# Tuning a nanobody against a Thiomonas PIN domain protein

The target is a PIN domain-containing protein from an unclassified Thiomonas, possibly a single domain of it.

Target sequence: MSEGWVLDSNVVLDWLVFNDASMHEPAARLRAGHARWLICPAMRVELEDVVTRPAFARRGDFGAALRALFDTRAQLLADPTTDARLRCRDVDDQVFVDLALQHRAALLLTRDRALLELAPQAAARGLRIARPDALAPIR

Starting nanobody: QVQLVESGGGLVQVGGSLRLSCVVSGSSFNFYVAGWYRQAPGKRREMVADILGYRDPSYAGSVKGRFTISRDNAKKTSYLQMNNVKPEDTGVYYCRLERFGDYWGQGTQVTVSS

Backbone model:
């Protein structure tokens, strides 16, 4: 069974909206099925809301593309339990850590400093927290 | 609790420059959208500039080429650099930040004089 990955919302936007180079290798791995992108309803609702906001809508219609990405690349899990074992100082980011730990994800991709600060403690629990551009190709 | 404090407004001569700052406290600086809006007397509030994540700035046509939006994550600050200002740039400027919530500053007055 391929390893599970959690992506924070800005990383998904880098992938979908910006076609950012840092996401080229992670996205190829997800498209090839070499890793499973783990999501929950709260994360899906957040992203669907974000891409319809005026700032995003002025740049393109990303709703259909986001739905297709969820339908073809994501594994939808239940929202994580509220009893967090590793606490993020930014409450809004807690769901990413909780989902990753609860489902024993191998990797949480983020650019958020509050999440990256947890990397040493997460590593002790088998979770790598890293920026997308830190991901090395498979060897 | 997220709070936004704008600064840098004031009187500027036509053709001059001014830099507005919006300092954020009470949260990490991980917003989906950072923006600047303005409201002239008797007019509705209008978008001036916004930036998605840390990139991809966009501008109202009336300010394109003259204004630049940027952000400094270490200082938790959003900036609007206003160059070659015109009388029509006069108004109250508001910073806006979006993540799960929608946060506005109290506004800072910019007055362009001849």
């Amino acid at each position: 069974m391929s390893e599970g990955w959690v992506l924070d919302s800005n990383v998904v936007l880098d992938w979908l909206v910006f076609n950012d180079a840092s996401m080229h290798e992670p996205a190829a791995r997800l498209r090839a099925g070499h890793a499973r992108w783990l999501i929950c309803p709260a994360m899906r609702v957040e992203l669907e809301d974000v891409v319809t906001r005026p700032a995003f809508a002025r740049r393109g219609d990303f709703g259909a593309a986001l739905r297709a990405l969820f339908d073809t690349r994501a594994q939808l899990l239940a929202d994580p339990t509220t009893d967090a074992r590793l606490r993020c100082r930014d409450v809004d980011d807690q769901v990413f850590v909780d989902l990753a730990l609860q489902h024993r994800a191998a990797l949480l991709l983020t650019r958020d400093r509050a999440l990256l600060e947890l990397a040493p403690q997460a590593a002790a629990r088998g979770l790598r927290i890293a920026r997308p551009d830190a991901l090395a190709p498979i060897r | 609790q997220v709070q936004l404090v704008e600064s840098g407004g004031g009187l500027v001569q036509v053709g001059g420059s001014l830099r507005l700052s919006c300092v954020v406290s009470g949260s990490s600086f991980n917003f989906y959208v950072a923006g600047w809006y303005r409201q002239a007397p008797g007019k509705r509030r209008e978008m001036v500039a916004d930036i998605l994540g840390y990139r991809d700035p966009s501008y109202a046509g009336s300010v394109k080429g003259r204004f630049t939006i940027s952000r400094d994550n270490a200082k938790k600050t959003s900036y609007l650099q206003m160059n070659n200002v015109k009388p029509e740039d006069t108004g109250v400027y508001y910073c806006r930040l979006e993540r799960f919530g929608d946060y506005w500053g109290q506004g800072t007055q910019v007055t362009v004089s001849s």

The site is mostly helical. Target Leu13, Phe18, Val50, Ala55 and Phe56 offer a hydrophobic surface, accompanied by acidic residues (Asp14, Asp20, Glu46, Asp90, Asp92) and basic ones (Arg53, Arg58, Arg59). The nanobody meets it with all three binding loops, CDR1 to CDR3. Numbering is sequential along each chain and follows no antibody scheme.

All structures here are predicted, and every outcome is computed from them rather than measured.

## 1. D50S

Binder Asp50, in CDR2, forms salt bridges with target Arg58 and Arg59. What happens with serine there?

Result: The modelled interaction gets weaker, and no reliable pose emerges. The target's arginines probably need the negative charge.

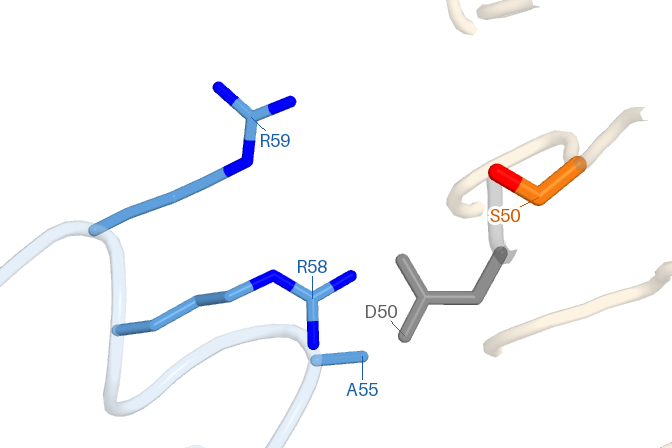
D50S near target Ala55, Arg58 and Arg59, with the old side chain gray, the new one orange and target residues blue. Only one of the repeated predictions is pictured each time, with dashes for its possible hydrogen bonds; some don't hold up in repeat predictions, and the text doesn't count them.

## 2. Y54K

Binder Tyr54, in CDR2, rests against target Arg111. How does lysine compare?

Result: Predicted binding is essentially unchanged, and the starting design stays. Lysine finds no lasting partner, suggesting that the tyrosine contact contributes little.

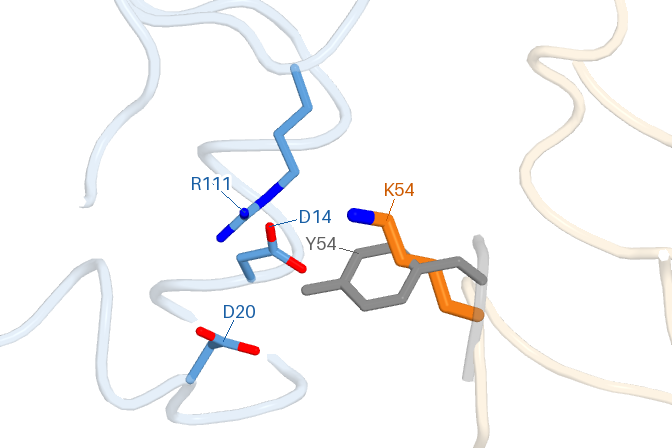
Y54K with target Asp14, Asp20 and Arg111.

## 3. G53L

Binder Gly53, also in CDR2, makes no consistent contact. What does leucine do here?

Result: It is predicted to boost binding and is carried forward. Leucine lies against target Asn10, Leu13 and Phe18, probably covering hydrophobic surface that glycine leaves open.

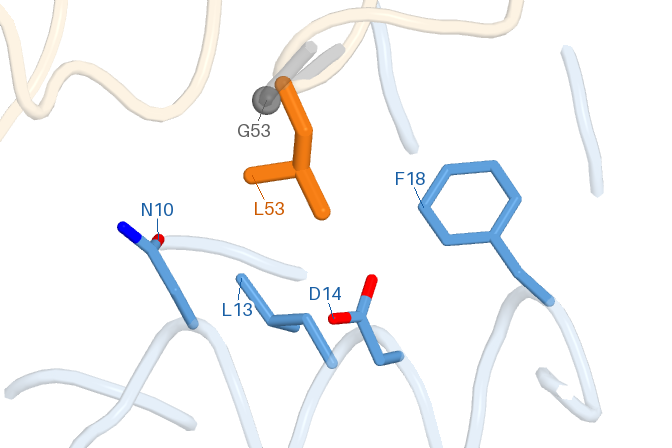
G53L beside target Asn10, Leu13 and Phe18.

## 4. Y32F

Binder Tyr32, in CDR1, nestles against target Asn10, Leu13, Val50 and Phe56 and hydrogen-bonds to Ser9 and Glu46. What follows from removing its hydroxyl?

Result: The modelled interaction holds level, and tyrosine stays. Phenylalanine keeps the packing without the hydrogen bonds, so the ring appears to be what matters.

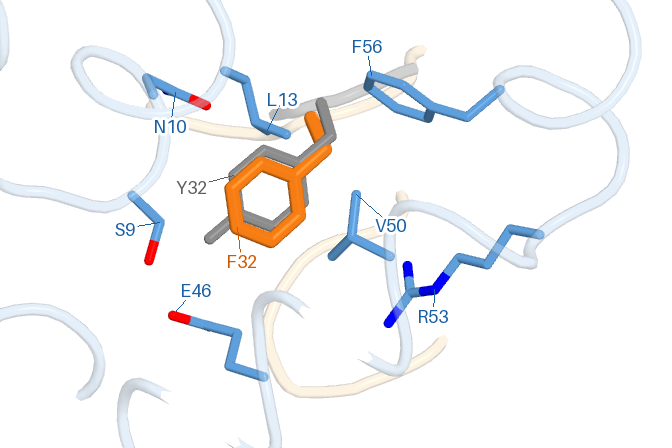
Y32F among target Ser9, Leu13, Glu46, Val50 and Phe56.

## 5. L52S

Binder Leu52, in CDR2, touches target Phe18, Ala55, Phe56 and Arg59. How does serine fare?

Result: The predicted loss is large, and the design has no dependable pose. A small polar side chain presumably cannot fill this hydrophobic site.

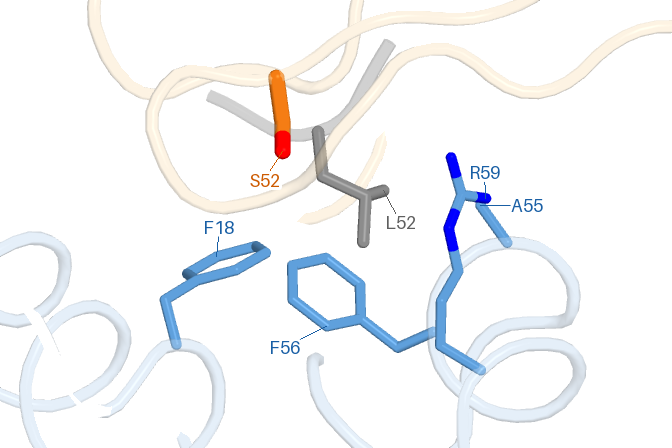
L52S laid onto the earlier design's pose, with target Phe18, Ala55, Phe56 and Arg59.

## 6. S28R+R55H+E98D+R99P

Binder Ser28 (CDR1) hydrogen-bonds to target Asp90, and binder Arg55 (CDR2) meets target Phe18 and Asp20. In CDR3, Glu98 pairs with target Arg53, and Arg99 with target Asp90 and Asp93. What do these replacements do together?

Result: They are predicted to diminish binding. The pose shifts, and the new Arg28 reaches target Glu46 and Asp93. Binder Asp98 keeps its salt bridge, but His55 and Pro99 make none. Those losses may contribute, though no replacement is tested alone.

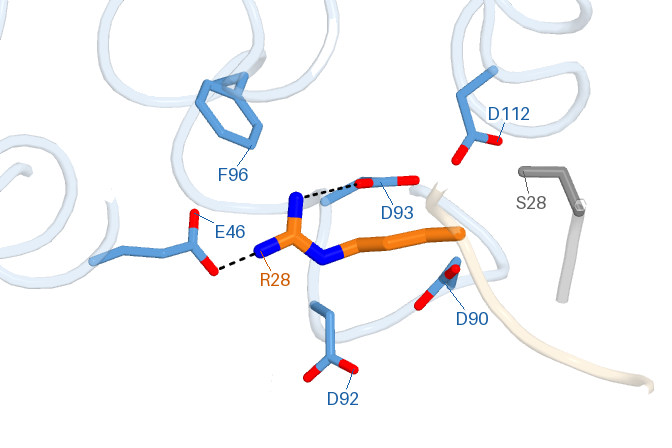
S28R with the old binder laid onto the new pose, near target Glu46, Asp90 and Asp93.

## 7. Y54N

In the best design so far, Tyr54 has no stable target contact. What is the effect of asparagine?

Result: The modelled interaction gets stronger, and the replacement is kept. Asparagine has no regular partner either, so the contacts do not explain the gain.

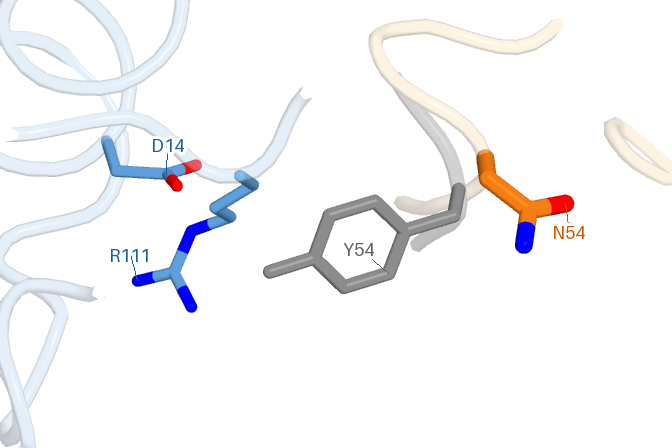
Y54N with target Asp14 and Arg111.

## 8. R55G

Binder Arg55 now forms salt bridges with target Asp14 and Asp20 and leans on Phe18. What if its side chain is removed?

Result: A large predicted loss follows. Glycine makes none of those contacts, and binder Tyr32 loses touch with target Glu46. The arginine may help position the whole nanobody.

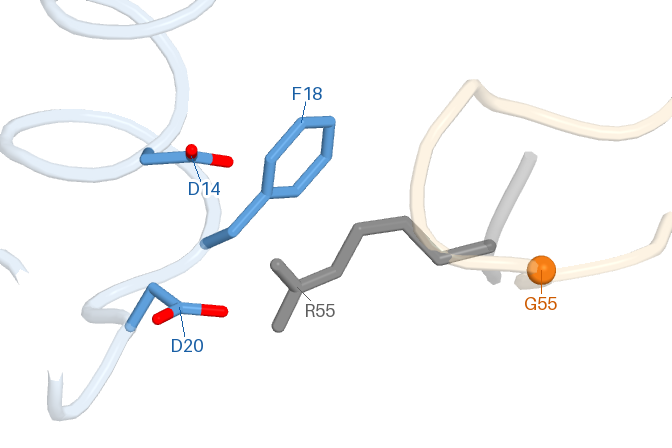
R55G with target Asp14, Phe18 and Asp20.

## 9. N30D+L53T+D56S+R99K

Binder Asn30 (CDR1) hydrogen-bonds to target Asp93, and binder Leu53 covers target Leu13 and Phe18. Binder Asp56 (CDR2) meets target Phe18 and Arg59, while binder Arg99 pairs with target Glu46 and Asp93. How does this combination compare?

Result: The modelled interaction gets much weaker. Binder Asp30 sits near the like-charged target Asp112, and binder Thr53 misses target Leu13. Binder Ser56 retains only a backbone hydrogen bond, and Lys99 moves its salt bridge to target Asp90. Repulsion and thinner packing are plausible causes, but cannot be separated.

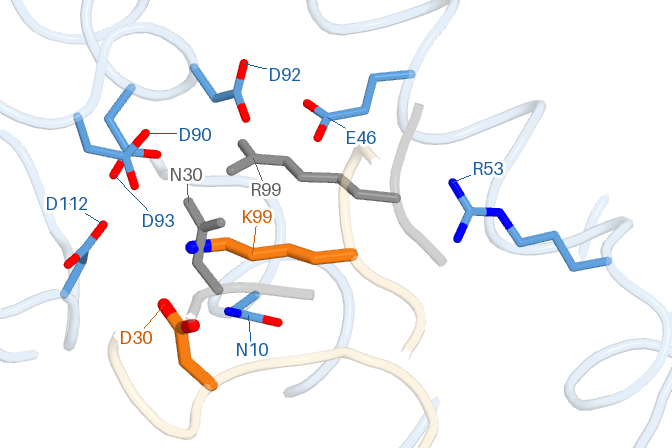
R99K and N30D with target Glu46, Asp90, Asp93 and Asp112.

## 10. R55M

Binder Arg55 engages target Asp14, Asp20 and Phe18. What about methionine, which is long but uncharged?

Result: Predicted binding falls sharply, leaving no trustworthy pose. Together with the glycine design, this suggests that the position needs positive charge and that length alone is insufficient.

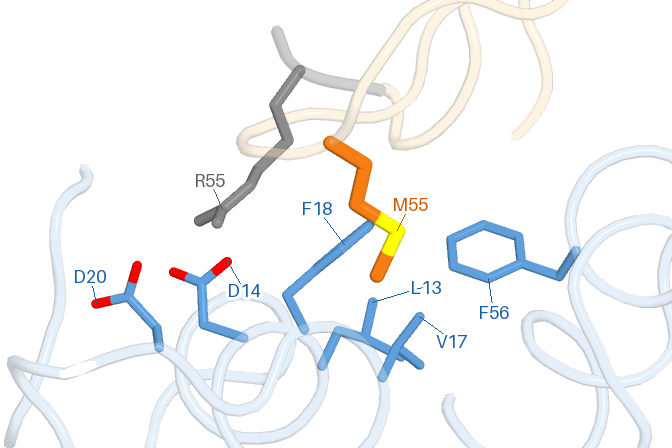
R55M laid onto the earlier design's pose, with target Asp14, Phe18 and Asp20.

## 11. S28L+N30H+Y32L+D102E

Binder Ser28 and Asn30 hydrogen-bond to target Asp90 and Asp93, respectively. Binder Tyr32 spans the surface around target Leu13, Val50 and Phe56, and Asp102 in CDR3 pairs with target Arg53. What comes of replacing them together?

Result: This is predicted to diminish binding greatly. Binder Leu28 only grazes target Asp92, binder His30 turns to target Asp112, and binder Glu102 lacks a partner. Binder Leu32 reaches only target Leu13 and Val50. The missing ring may matter, although its share is unknown.

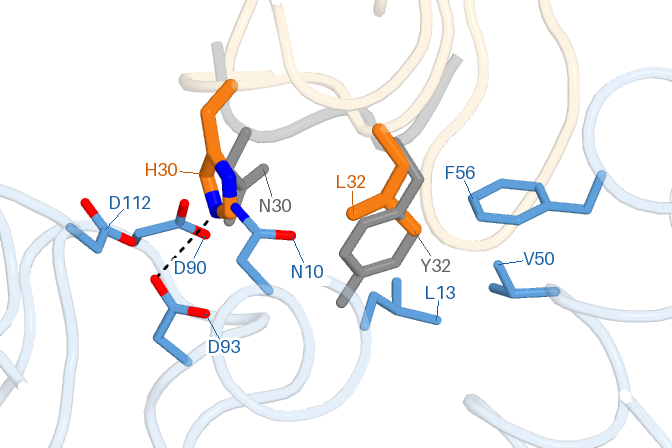
Y32L and N30H with target Leu13, Val50, Phe56, Asp93 and Asp112.

## 12. L53R

Binder Leu53 sits against target Leu13 and Phe18. How does arginine do in its place?

Result: There is a predicted loss. Arginine keeps target Phe18 and gains a salt bridge to Asp14, but gives up Leu13. Hydrophobic coverage seems worth more here than the added charge pair.

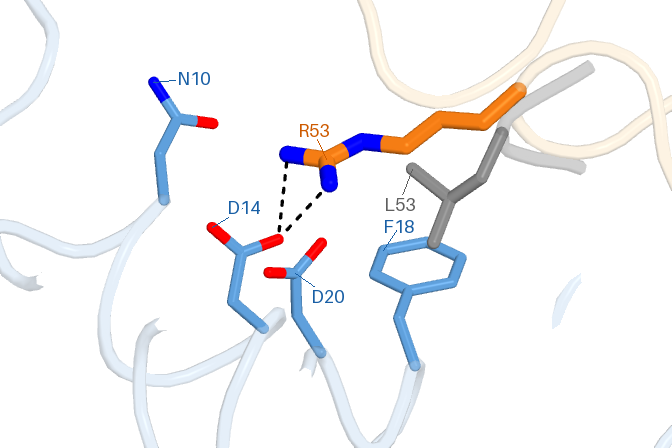
L53R with the old binder laid onto the new pose, near target Asp14 and Phe18.

## 13. N30Y

Binder Asn30 hydrogen-bonds to target Asp93. What changes with tyrosine?

Result: The modelled interaction weakens. Tyrosine rests against target Asp112 and the hydrogen bond disappears, probably a poor exchange on such a polar surface.

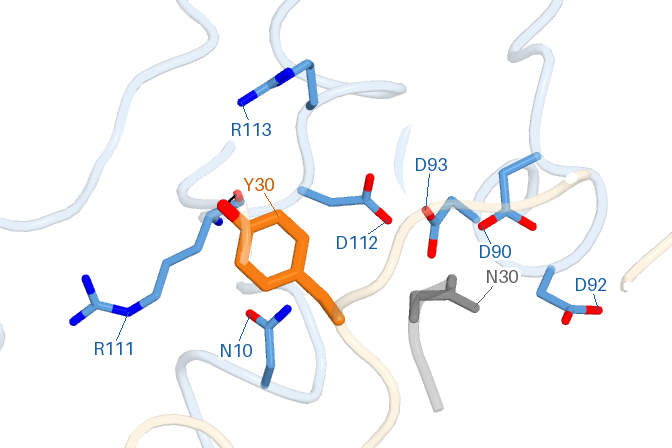
N30Y near target Asp90, Asp93 and Asp112.

## 14. D56N

Binder Asp56 touches target Phe18 and holds Arg59 through a salt bridge and a backbone hydrogen bond. What does its neutral counterpart do?

Result: Predicted binding stays about the same, and aspartate remains. Asparagine preserves the packing and hydrogen bond, so this salt bridge looks dispensable.

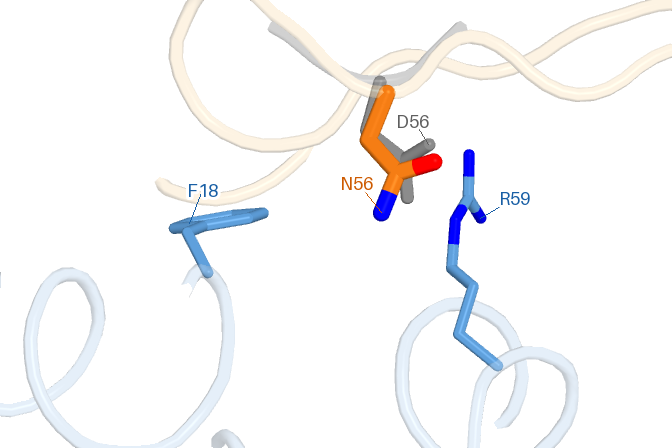
D56N with target Phe18 and Arg59.

## 15. F100R

Binder Phe100, in CDR3, lies against target Glu46 and Asp92 and makes a backbone hydrogen bond with target Arg53. What happens with arginine?

Result: The replacement brings a predicted gain and is carried forward. Arginine keeps those contacts, adding a salt bridge to target Glu46 and a hydrogen bond to the backbone of Asp92. A positive side chain likely suits this acidic patch better.

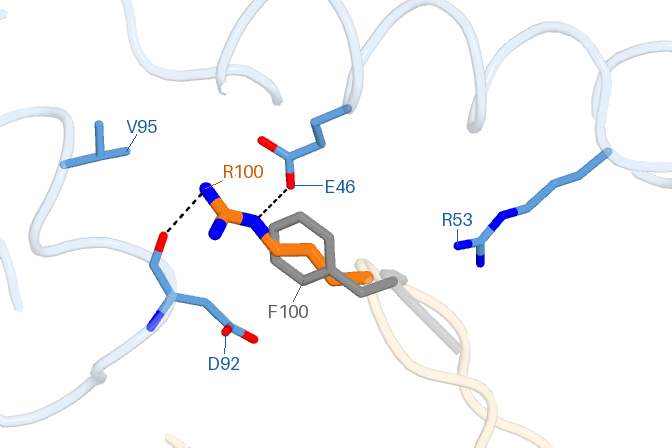
F100R with target Glu46, Arg53 and Asp92.

## 16. Y32F+I51N+L52I+R99N

Binder Tyr32 and Leu52 cover the target's hydrophobic surface, while Ile51 in CDR2 only brushes target Arg59. Binder Arg99 pairs with target Glu46, Asp90 and Asp93. What is the joint effect?

Result: The modelled interaction strengthens, and the whole set is kept. Binder Phe32 and Ile52 preserve most of the packing, and Asn51 remains marginal. Binder Asn99 loses the salt bridges but keeps a backbone hydrogen bond to target Arg53. Binder Leu53 now also reaches target Val17 and Phe56, which may help, but no single replacement can be credited.

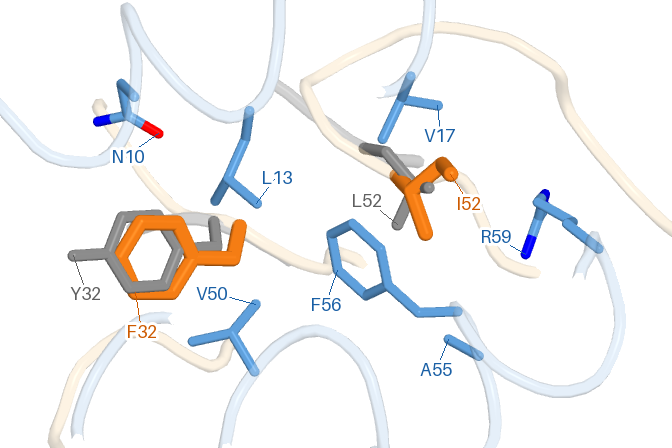
Y32F and L52I among target Leu13, Val17, Val50 and Phe56.

## 17. F32V

Binder Phe32 contacts target Ser9, Asn10, Leu13, Val50 and Phe56. How does valine compare?

Result: It is predicted to diminish binding. Valine reaches only target Leu13 and Phe56, apparently too small to span what a ring covers.

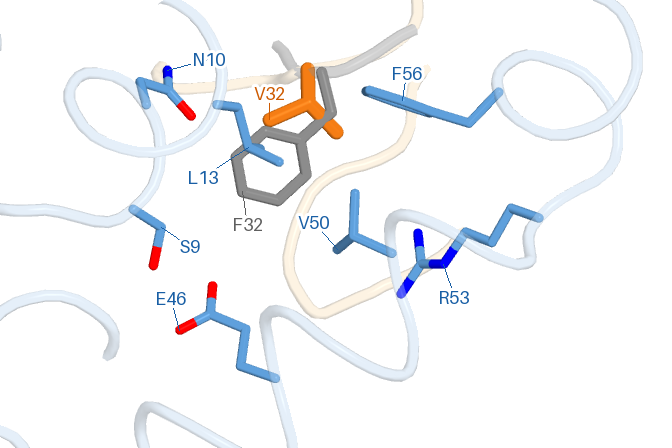
F32V with target Ser9, Asn10, Leu13, Val50 and Phe56.

## 18. N99Q

Binder Asn99 makes a backbone hydrogen bond to target Arg53. What does the longer glutamine do?

Result: The modelled interaction is much the same, so asparagine stays. The bond persists, as expected of one that does not use the binder's side chain.

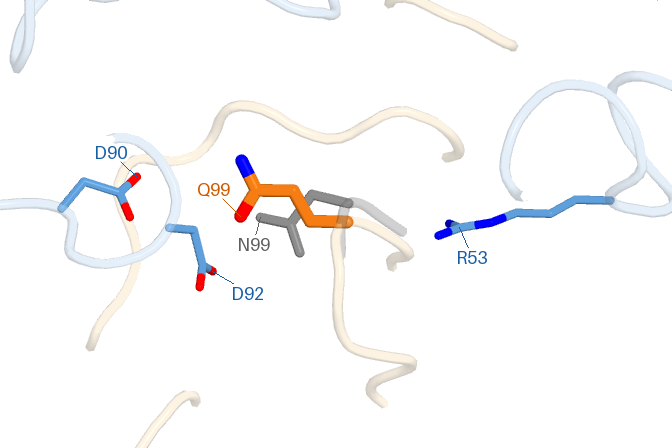
N99Q near target Arg53, Asp90 and Asp92.

## What does this target want from a binder?

Design 16 is the best overall, with a large predicted gain over the start. It carries Y32F+I51N+L52I+G53L+Y54N+R99N+F100R.

Final nanobody: QVQLVESGGGLVQVGGSLRLSCVVSGSSFNFFVAGWYRQAPGKRREMVADNILNRDPSYAGSVKGRFTISRDNAKKTSYLQMNNVKPEDTGVYYCRLENRGDYWGQGTQVTVSS

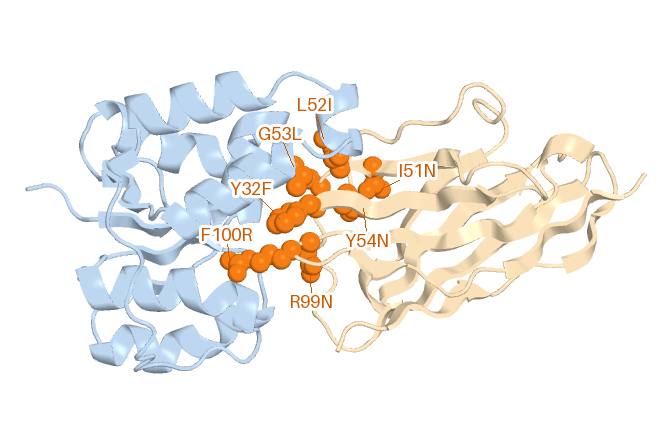
The whole final complex, with the target pale blue, the binder pale orange and side chains that differ from the start as orange spheres.

The predictions favor hydrophobic cover for target Leu13, Val17, Phe18, Val50 and Phe56, supplied by an aromatic ring at binder position 32, leucine or isoleucine at 52, and leucine at 53. Around that, they favor matched charges: binder Asp50 for target Arg58 and Arg59, binder Arg55 for target Asp20, and binder Arg100 for target Glu46.

Other salt bridges seem optional, since binder positions 56 and 99 accept neutral amides while keeping their backbone hydrogen bonds. Asparagine is also favored at binder position 54, for no evident reason.

On the binder, the predictions argue against shrinking 32 or 52, removing the charge at 50 or 55, placing arginine at 53, or putting a bulky ring at 30.